The target is the Activator of HSP90 ATPase from Actinomycetes, possibly a single domain of it.

Target sequence: MSDQHKRIEKAIELDATPEEVWEAVATGEGMACWFVPHRFDPPEGGVGARVVSDFGSGNISEATVREWEPGRRYSSSADGQTEVVEFLVEGRDGGGAVLRLIHSGITGEDWEAEYHSHGWDGFLANLRRYFEHFRGLAPVTVSIIAFTELDKDGIWALFDGALGIDGQPAVGDTVHLTPHGLDPIDGVVEVAEPGNLGIRSDRGAHFFSGDGAWGMVTVVHYFFGEGFDRDALTADWQRWADGLFPPPADSPTAPPTAPPTAPPAG

Starting nanobody, numbered sequentially along the chain: EVQLVESGGGLVQAGGSLGLSCSASGLWNRLGFVGWYRQAPGKQREFVARINMGKKQKYADTVKGRFTISRDNAKNTVYLQMNSLKPEDTAVYYCSSVFFGTFAYWGQGTLVTVSS

Folding the sequences together gives this model.
Amino acid sequence: MSDQHKRIEKAIELDATPEEVWEAVATGEGMACWFVPHRFDPPEGGVGARVVSDFGSGNISEATVREWEPGRRYSSSADGQTEVVEFLVEGRDGGGAVLRLIHSGITGEDWEAEYHSHGWDGFLANLRRYFEHFRGLAPVTVSIIAFTELDKDGIWALFDGALGIDGQPAVGDTVHLTPHGLDPIDGVVEVAEPGNLGIRSDRGAHFFSGDGAWGMVTVVHYFFGEGFDRDALTADWQRWADGLFPPPADSPTAPPTAPPTAPPAG
Amino acid sequence: EVQLVESGGGLVQAGGSLGLSCSASGLWNRLGFVGWYRQAPGKQREFVARINMGKKQKYADTVKGRFTISRDNAKNTVYLQMNSLKPEDTAVYYCSSVFFGTFAYWGQGTLVTVSS
């Protein structure tokens, strides 16, 4: 057993019942509202259930549920690996809930743990945003990964040009993004950090990320409500991203068929 | 499921060379950020080299100039070319593939023995 395992612990207070929080972390549709497209097989979960997570552009993660206490906690891990992700849901006095996330058994270098920790902060903020603005709506979640040798300044010169951004958006600003060949995004800036832009629209949340350190840029959209075609939106946004950040010439020719997103509600 | 398979380990004399490879299999044969790590008997696992999907490389100081990491995205394979091998390079070598916010996948390892 390695003595150098790292551990991440997060807690977030949510204006939601413990039952709502449990649904958000323990079902495929729930996970897709704030994280990435997920599938549990069987859909009801339980010890031994397979968990499939689609990070976009052919990047699939698989895990197995190891512990399952309905309404309260569960953990999952990939077969033969030391990492474990655990969600714990607790009620609060006066209503609401606390979600705890524990990501343990991380065996890489310190920067890997730090990077995961920052990522979890962003995703947990999406969960709060979901309960505040989109509660009860079904998600269509689009997750796109592109790769680049550009540094942060180069990445953001391309994003700014392609989105029609003039100046530096600040949290609270109203914006009108004009991605070429795609529907405009009208909304309010909720994230404005070096390497990260997040927009909340009336029907969704939209995130653009890239700091150059990893050779990777990401675009994640959460579309809530009816009338969204996930396959069409994914293809359109992948094409948009590939136009800005062309894949390396020796990349695989096509991504696989993505796994099913969140199971149907009910 | 993603399975990482290392190959190319073996016995080599000091000053010699070996090439290791790491291939993914499973639902989608696409490697993420790939790192090579090694663990000598009685020692903690240590970083050797890493390559991202844009082919940017990083090396541990102890292997710079002797080891080269590369990737062939069409074959979904990452290589570690090890030259000028020393007895201190004797270890089990592991590849690891990680995506943001998810589990790292680890191979079972391949033994490299460098005889003096």
């Amino acid at each position: 057993m390695s003595d150098q395992h790292k551990r991440i612990e997060k807690a977030i207070e949510l204006d939601a019942t413990p039952e709502e929080v449990w649904e958000a972390v323990a079902t495929g549709e729930g996970m897709a509202c704030w994280f990435v497209p997920h599938r549990f097989d069987p859909p009801e979960g339980g010890v031994g259930a397979r968990v499939v997570s689609d990070f976009g552009s052919g990047n699939i993660s698989e895990a197995t549920v190891r512990e399952w206490e309905p309404g309260r906690r569960y953990s999952s891990s990939a077969d033969g690996q030391t990492e474990v992700v655990e969600f714990l849901v607790e009620g609060r006095d006066g209503g609401g809930a606390v979600l705890r996330l524990i990501h343990s058994g991380i065996t890489g270098e310190d920067w890997e743990a730090e990077y995961h920790s920052h990522g979890w902060d962003g995703f947990l903020a999406n969960l709060r945003r979901y309960f505040e603005h989109f509660r009860g709506l079904a998600p269509v979640t689009v997750s796109i990964i592109a790769f680049t040798e550009l540094d942060k300044d180069g990445i953001w010169a391309l994003f700014d040009g392609a989105l029609g951004i003039d100046g530096q958006p600040a949290v609270g600003d109203t914006v009108h993004l004009t991605p070429h060949g795609l529907d405009p995004i009208d909304g309010v800036v909720e994230v404005a950090e070096p390497g990260n832009l997040g927009i909340r629209s009336d029907r969704g949340a939209h995130f653009f990320s890239g700091d150059g350190a990893w050779g990777m840029v990401t675009v994640v959209h959460y579309f809530f409500g009816e009338g969204f075609d996930r396959d069409a939106l994914t293809a359109d946004w992948q094409r948009w991203a590939d136009g800005l950040f062309p894949p390396p010439a020796d990349s695989p020719t096509a991504p696989p068929t993505a796994p099913p997103t969140a199971p149907p509600a009910g | 499921e993603v399975q990482l398979v290392e190959s190319g380990g073996g016995l080599v004399q000091a000053g010699g060379s070996l090439g290791l490879s790491c291939s993914a299999s499973g639902l989608w044969n696409r490697l993420g950020f790939v790192g090579w790590y090694r663990q000598a008997p009685g020692k903690q696992r240590e970083f050797v080299a890493r390559i991202n999907m844009g082919k940017k490389q990083k090396y541990a100081d102890t292997v710079k100039g002797r080891f080269t990491i590369s990737r062939d995205n069409a074959k979904n394979t990452v290589y570690l070319q090890m030259n000028s091998l020393k007895p201190e390079d004797t270890a089990v070598y592991y590849c690891s593939s990680v995506f943001f916010g998810t589990f790292a996948y680890w191979g079972q390892g391949t033994l490299v023995t460098v005889s003096s």

Every structure and effect reported here comes from computational prediction, not from measurement.

## Step 1: position 104

Ala104→Thr, in the binder's CDR3, is predicted to strengthen binding. Alanine hydrogen-bonds to target Glu83 through its backbone alone. In a shifted pose, threonine keeps that bond and adds side-chain hydrogen bonds to target Glu83 and Glu112. A hydroxyl donor suits these carboxylates, which probably explains the gain. This design becomes the template, the best so far and the basis for further changes.

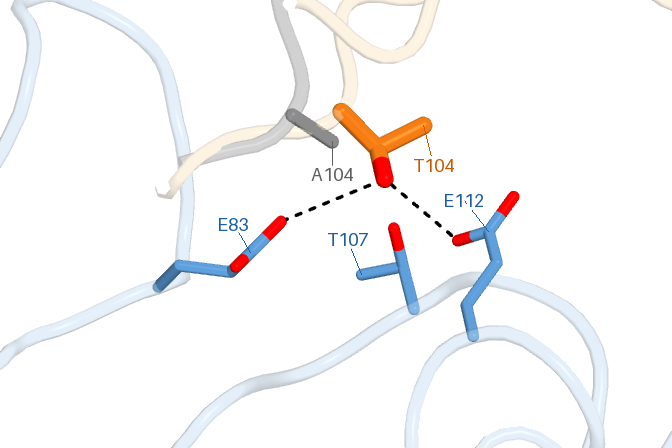
Ala104→Thr near target Glu83, Thr107 and Glu112, with the old side chain gray, the new one orange and target residues blue. Each close-up shows one of several predicted models, with close polar atoms joined by dashes; the discussion ignores those that don't recur across predictions.

## Step 2: position 53

With Met53→Leu in CDR2, the nanobody is predicted to bind more weakly. Both side chains rest against target Phe147, so the contacts do not explain the loss. The template keeps methionine.

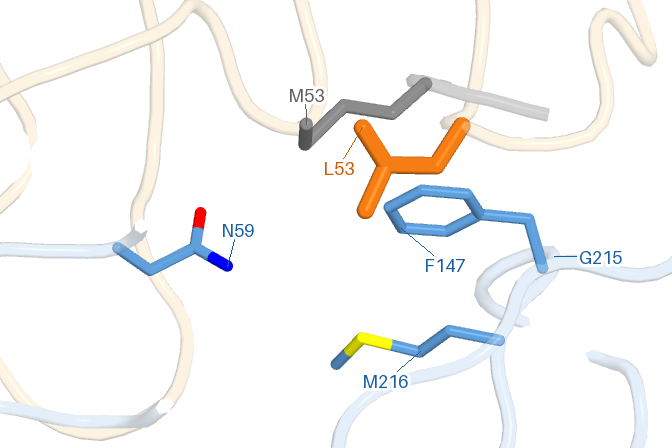
Met53→Leu with target Asn59, Phe147, Gly215 and Met216.

## Step 3: positions 33 and 101

Phe33→Leu in CDR1 and Gly101→His in CDR3 are together expected to enhance affinity. Leucine preserves phenylalanine's contacts with target Trp111 and Trp214. Glycine only grazes target Phe55, Tyr115 and His116, whereas histidine lies against the helical residues Tyr115, Gly119 and Phe123.

The pose shifts, and binder Arg45, Tyr105 and Trp106 gain hydrogen bonds to target Thr107, Ser61 and Gln81, respectively, while binder Phe100 leaves Tyr115. A ring may fill space that glycine leaves empty, but neither change is tested alone. Both enter the template.

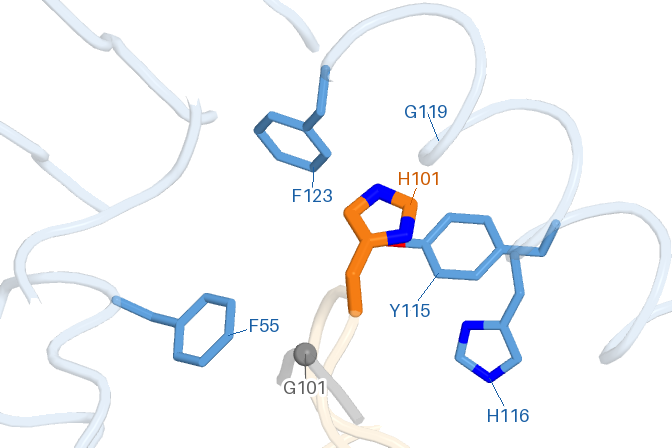
Gly101→His with target Phe55, Tyr115, His116, Gly119 and Phe123.

## Step 4: positions 99 and 102

Combining Phe99→Leu and Thr102→Met in CDR3 leaves predicted binding about the same. Phenylalanine sits against target Asn59, while leucine gives this up and only brushes Trp214. Methionine extends threonine's contact with target Phe55 to Phe35 and Trp120, an aromatic cluster suited to a flexible nonpolar chain. A loss at one position may offset a gain at the other. Neither change is kept.

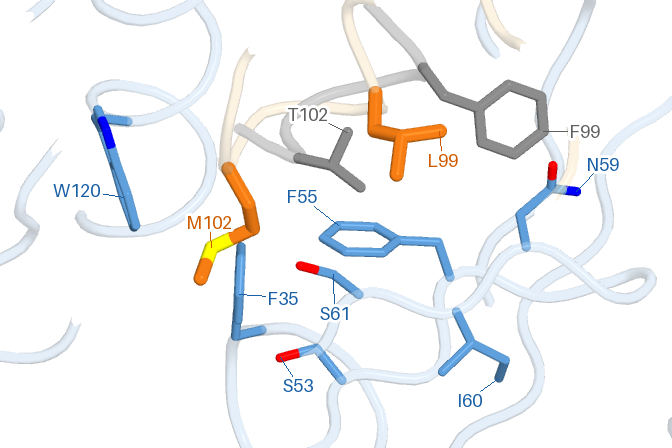
Thr102→Met and Phe99→Leu with target Phe35, Phe55, Asn59 and Trp120.

## Step 5: position 98

Val98→Ser in CDR3 has little effect on expected affinity. The smaller, polar serine still touches target Trp214, as valine does. As the pose moves, binder Phe100 regains target Tyr115 and binder Trp106 meets Thr107, but the hydrogen bonds from binder Arg45 and Tyr105 disappear. These exchanges may roughly balance, and valine stays in the template.

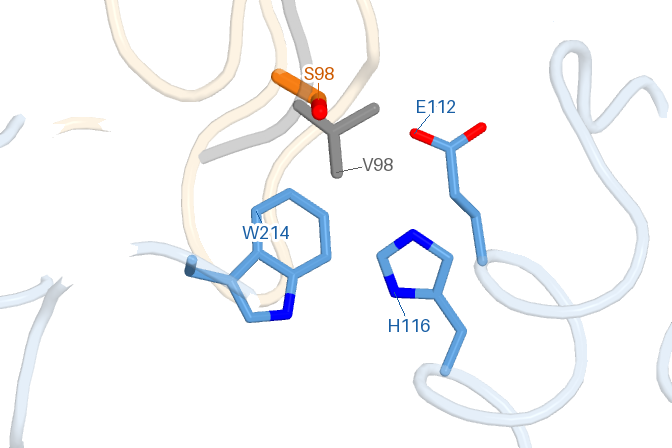
Val98→Ser with target Glu112, His116 and Trp214.

## Step 6: position 105

The modelled interface deteriorates with Tyr105→Asn in CDR3. Tyrosine hydrogen-bonds to target Ser61 and lies against Ala78 and Gln81, whereas asparagine makes only slight contact with Gln81. Binder Tyr37 and Arg45 also lose hydrogen bonds to target Glu109 and Thr107. Asparagine is polar too, but it apparently lacks the reach and broad surface needed here. The template retains tyrosine.

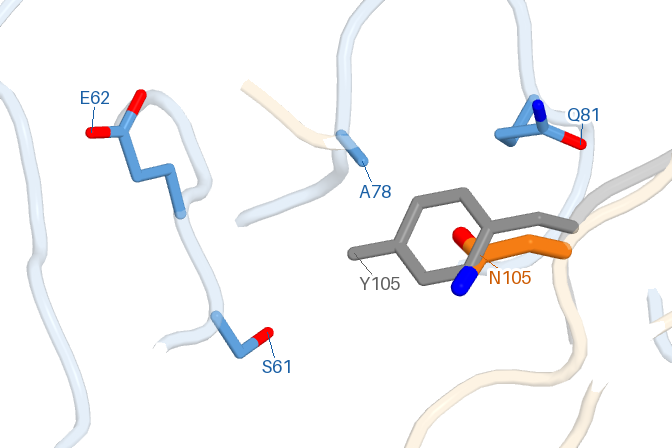
Tyr105→Asn with target Ser61, Glu62, Ala78 and Gln81.

## Step 7: position 54

After Gly54→Ala in CDR2, predicted affinity is essentially unchanged. Glycine sits at the fringe of target Thr148, Glu149, Trp214 and Gly215, and alanine makes firmer contact with Glu149. The added methyl group fits but seems to bury too little surface to matter. It is not carried forward.

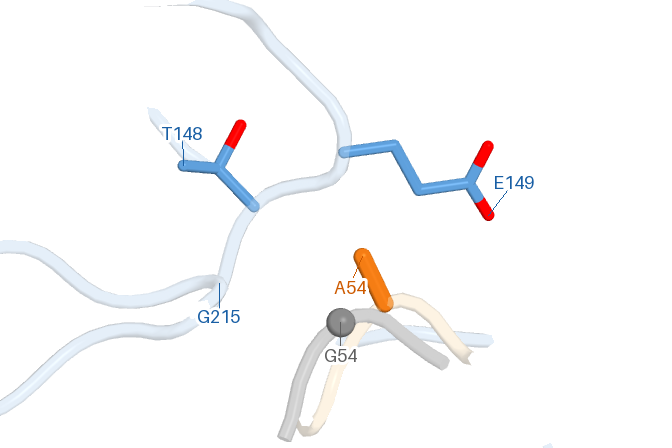
Gly54→Ala with target Thr148, Glu149 and Gly215.

## Step 8: position 104

Thr104→Val in CDR3 is predicted to weaken binding greatly. Valine has nearly the shape of threonine, with a methyl group in place of the hydroxyl. It still touches target Glu83, but the hydrogen bonds to Glu83 and Glu112 are gone, including the backbone bond that alanine also makes. The pose shifts, and binder Phe103 leaves target Val85.

Together with step 1, this suggests that threonine's value lies in hydrogen bonding rather than bulk. Threonine remains in the template.

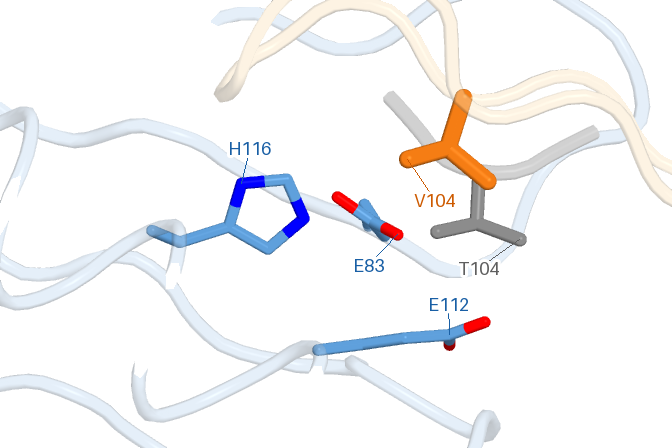
Thr104→Val with target Glu83, Glu112 and His116.

## Step 9: position 33

Leu33→Asp in CDR1 is expected to reduce affinity sharply. Leucine contacts target Trp111 and Trp214, while aspartate keeps only Trp214. The salt bridge between binder Arg50 and target Glu109 also breaks, as does the backbone hydrogen bond from binder Trp106 to target Gln81. Phenylalanine and leucine both fit this site, so the likely cost is placing a charge, stripped of water, against nonpolar rings. The template keeps leucine.

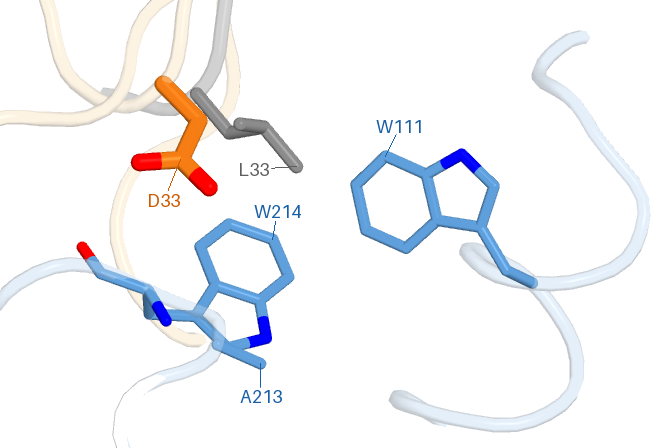
Leu33→Asp with target Trp111, Ala213 and Trp214.

## Step 10: position 105

The Tyr105→Pro variant in CDR3 is predicted to bind more weakly. Tyrosine's interactions with target Ser61, Ala78 and Gln81 vanish, and proline has no consistent partner. In the altered pose, binder His101 meets target Asn59 and Ser61, but binder Tyr37 loses Glu109. As with asparagine, a short side chain seems unable to span this patch, and proline may also constrain the loop. The change is discarded.

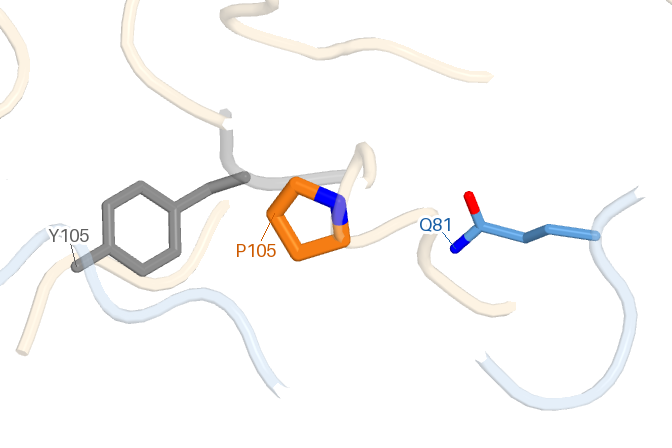
Tyr105→Pro near target Gln81, with the old binder superimposed on the new pose.

## Step 11: positions 53 and 54

With Met53→Leu and Gly54→Val in CDR2, the modelled interface improves. Leucine keeps methionine's contact with target Phe147 and adds Pro248, but gives up Gly215 and a backbone hydrogen bond to Trp214. Where glycine makes only glancing contacts, valine nestles against target Phe147, Thr148, Glu149 and Pro248. Binder Leu33 and Asn52 also gain contact with Phe147.

Phenylalanine and proline offer good surfaces for aliphatic side chains. Leucine alone is unfavorable on the earlier template in step 2, which points to valine or to the pairing, though valine is never tested alone. Both changes join the template.

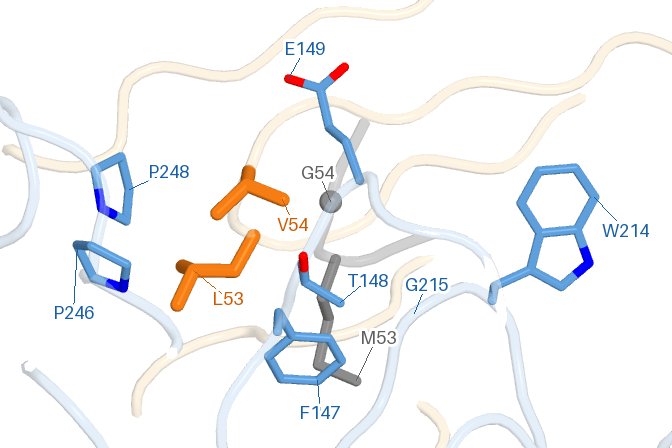
Gly54→Val and Met53→Leu with target Phe147, Thr148, Glu149, Trp214 and Pro248.

## Step 12: position 54

Val54→Met in CDR2 neither strengthens nor weakens predicted binding appreciably. Methionine covers the same target residues as valine: Phe147, Thr148, Glu149 and Pro248. Binder Leu33 and Asn52 lose Phe147, while Asn52 picks up target Trp214. The patch appears to accept either nonpolar side chain, with no reward for extra length. Valine is retained.

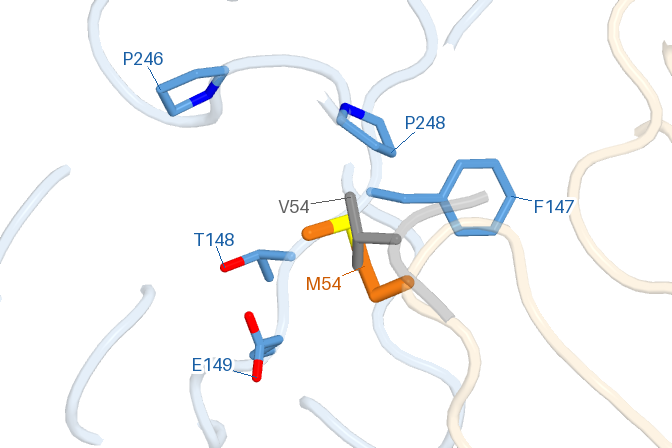
Val54→Met with target Phe147, Thr148, Glu149, Pro246 and Pro248.

## Step 13: positions 53 and 100

Expected affinity holds roughly steady with Leu53→Pro in CDR2 and Phe100→Ile in CDR3. Proline keeps leucine's contact with target Phe147 but loses Pro248. Phenylalanine lies among target Phe55, Phe123, Ile145 and Thr218, whereas isoleucine sits against Asn59 and Phe147. Binder Gln39 and Asn73 gain hydrogen bonds to target Met1 and Asp250, which may compensate for leaving that largely nonpolar pocket. The template is unchanged.

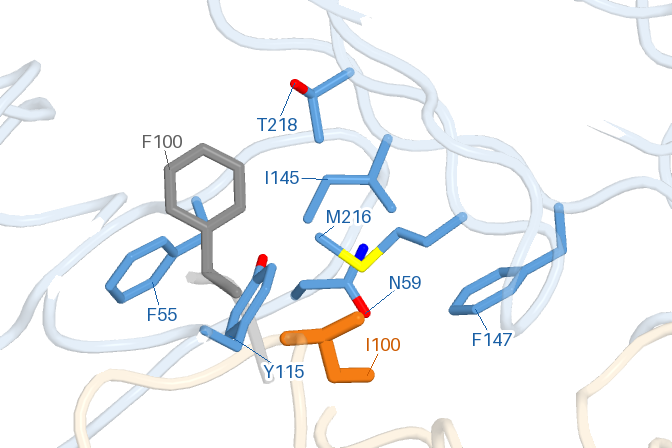
Phe100→Ile with target Phe55, Asn59, Ile145, Phe147 and Thr218.

## Step 14: position 50

Arg50→Ser in CDR2 leaves the modelled interface about as favorable as before. Arginine forms a salt bridge with target Glu109 and lies against Trp111 and Trp214, of which serine keeps only Trp214. Binder Phe47 gains a backbone hydrogen bond to Glu109 and a contact with Trp214, while binder Tyr37 trades Glu109 for Glu112. The salt bridge thus seems dispensable when neighbors rearrange. Arginine stays in the template.

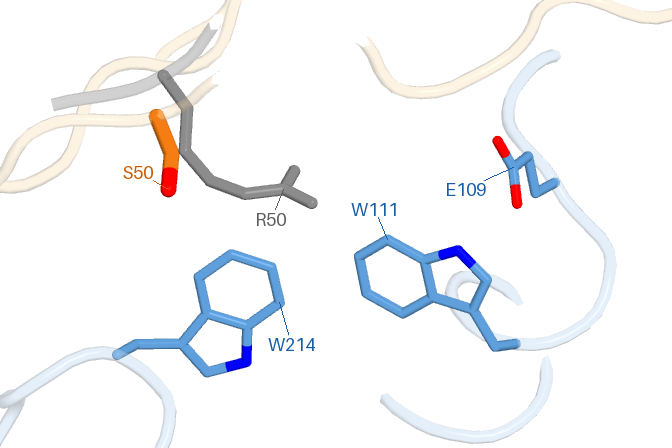
Arg50→Ser with target Glu109, Trp111 and Trp214.

## Step 15: position 57

Gln57→Leu in CDR2 is predicted to strengthen binding. Both residues only skim target Trp214, and binder His101 loses a backbone-to-backbone hydrogen bond with target His116. The contacts therefore do not account for the gain. Leucine enters the template.

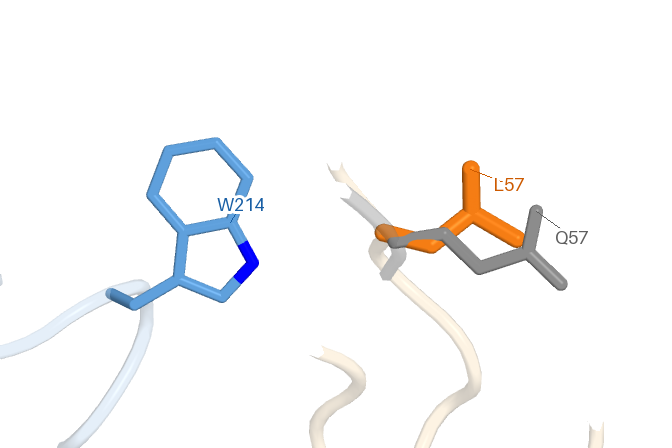
Gln57→Leu beside target Trp214.

## The resulting design

The best design overall carries Phe33→Leu, Met53→Leu, Gly54→Val, Gln57→Leu, Gly101→His and Ala104→Thr. It is predicted to bind far more tightly than the starting nanobody, and its interface is modelled with confidence.

Final sequence: EVQLVESGGGLVQAGGSLGLSCSASGLWNRLGLVGWYRQAPGKQREFVARINLVKKLKYADTVKGRFTISRDNAKNTVYLQMNSLKPEDTAVYYCSSVFFHTFTYWGQGTLVTVSS

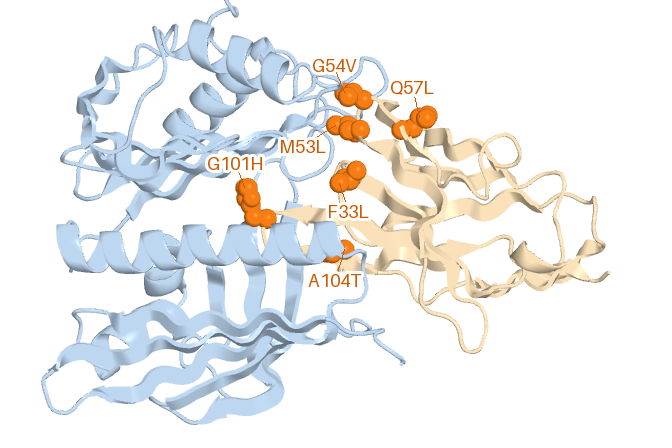
The whole final complex, with the target pale blue, the binder pale orange and the side chains that differ from the start as orange spheres.

## What the predictions favor

In CDR3, the predictions favor a small hydrogen-bonding side chain at binder position 104. Threonine pairs with target Glu83 and Glu112 when introduced and with His116 in the final model, so its polarity seems more important than a fixed partner. Position 105 prefers tyrosine, which reaches target Ser61 and Gln81. Binder His101, introduced together with Leu33, sits against target Tyr115 and Phe123. Binder Phe100 and Thr102 cover the adjoining aromatic surface, although paired changes that replace them are tolerated.

In CDR1 and CDR2, the predictions favor nonpolar side chains at position 33, against target Trp214, and at positions 53 and 54, against target Phe147 and Pro248. Valine and methionine serve about equally at 54. Leucine is preferred to glutamine at 57 for no evident structural reason, while Arg50 and Val98 can each give way to serine.

The changes predicted to be most damaging are aspartate at position 33 and valine at 104. Asparagine or proline at 105 is also best avoided, as is leucine at 53 while 54 remains glycine.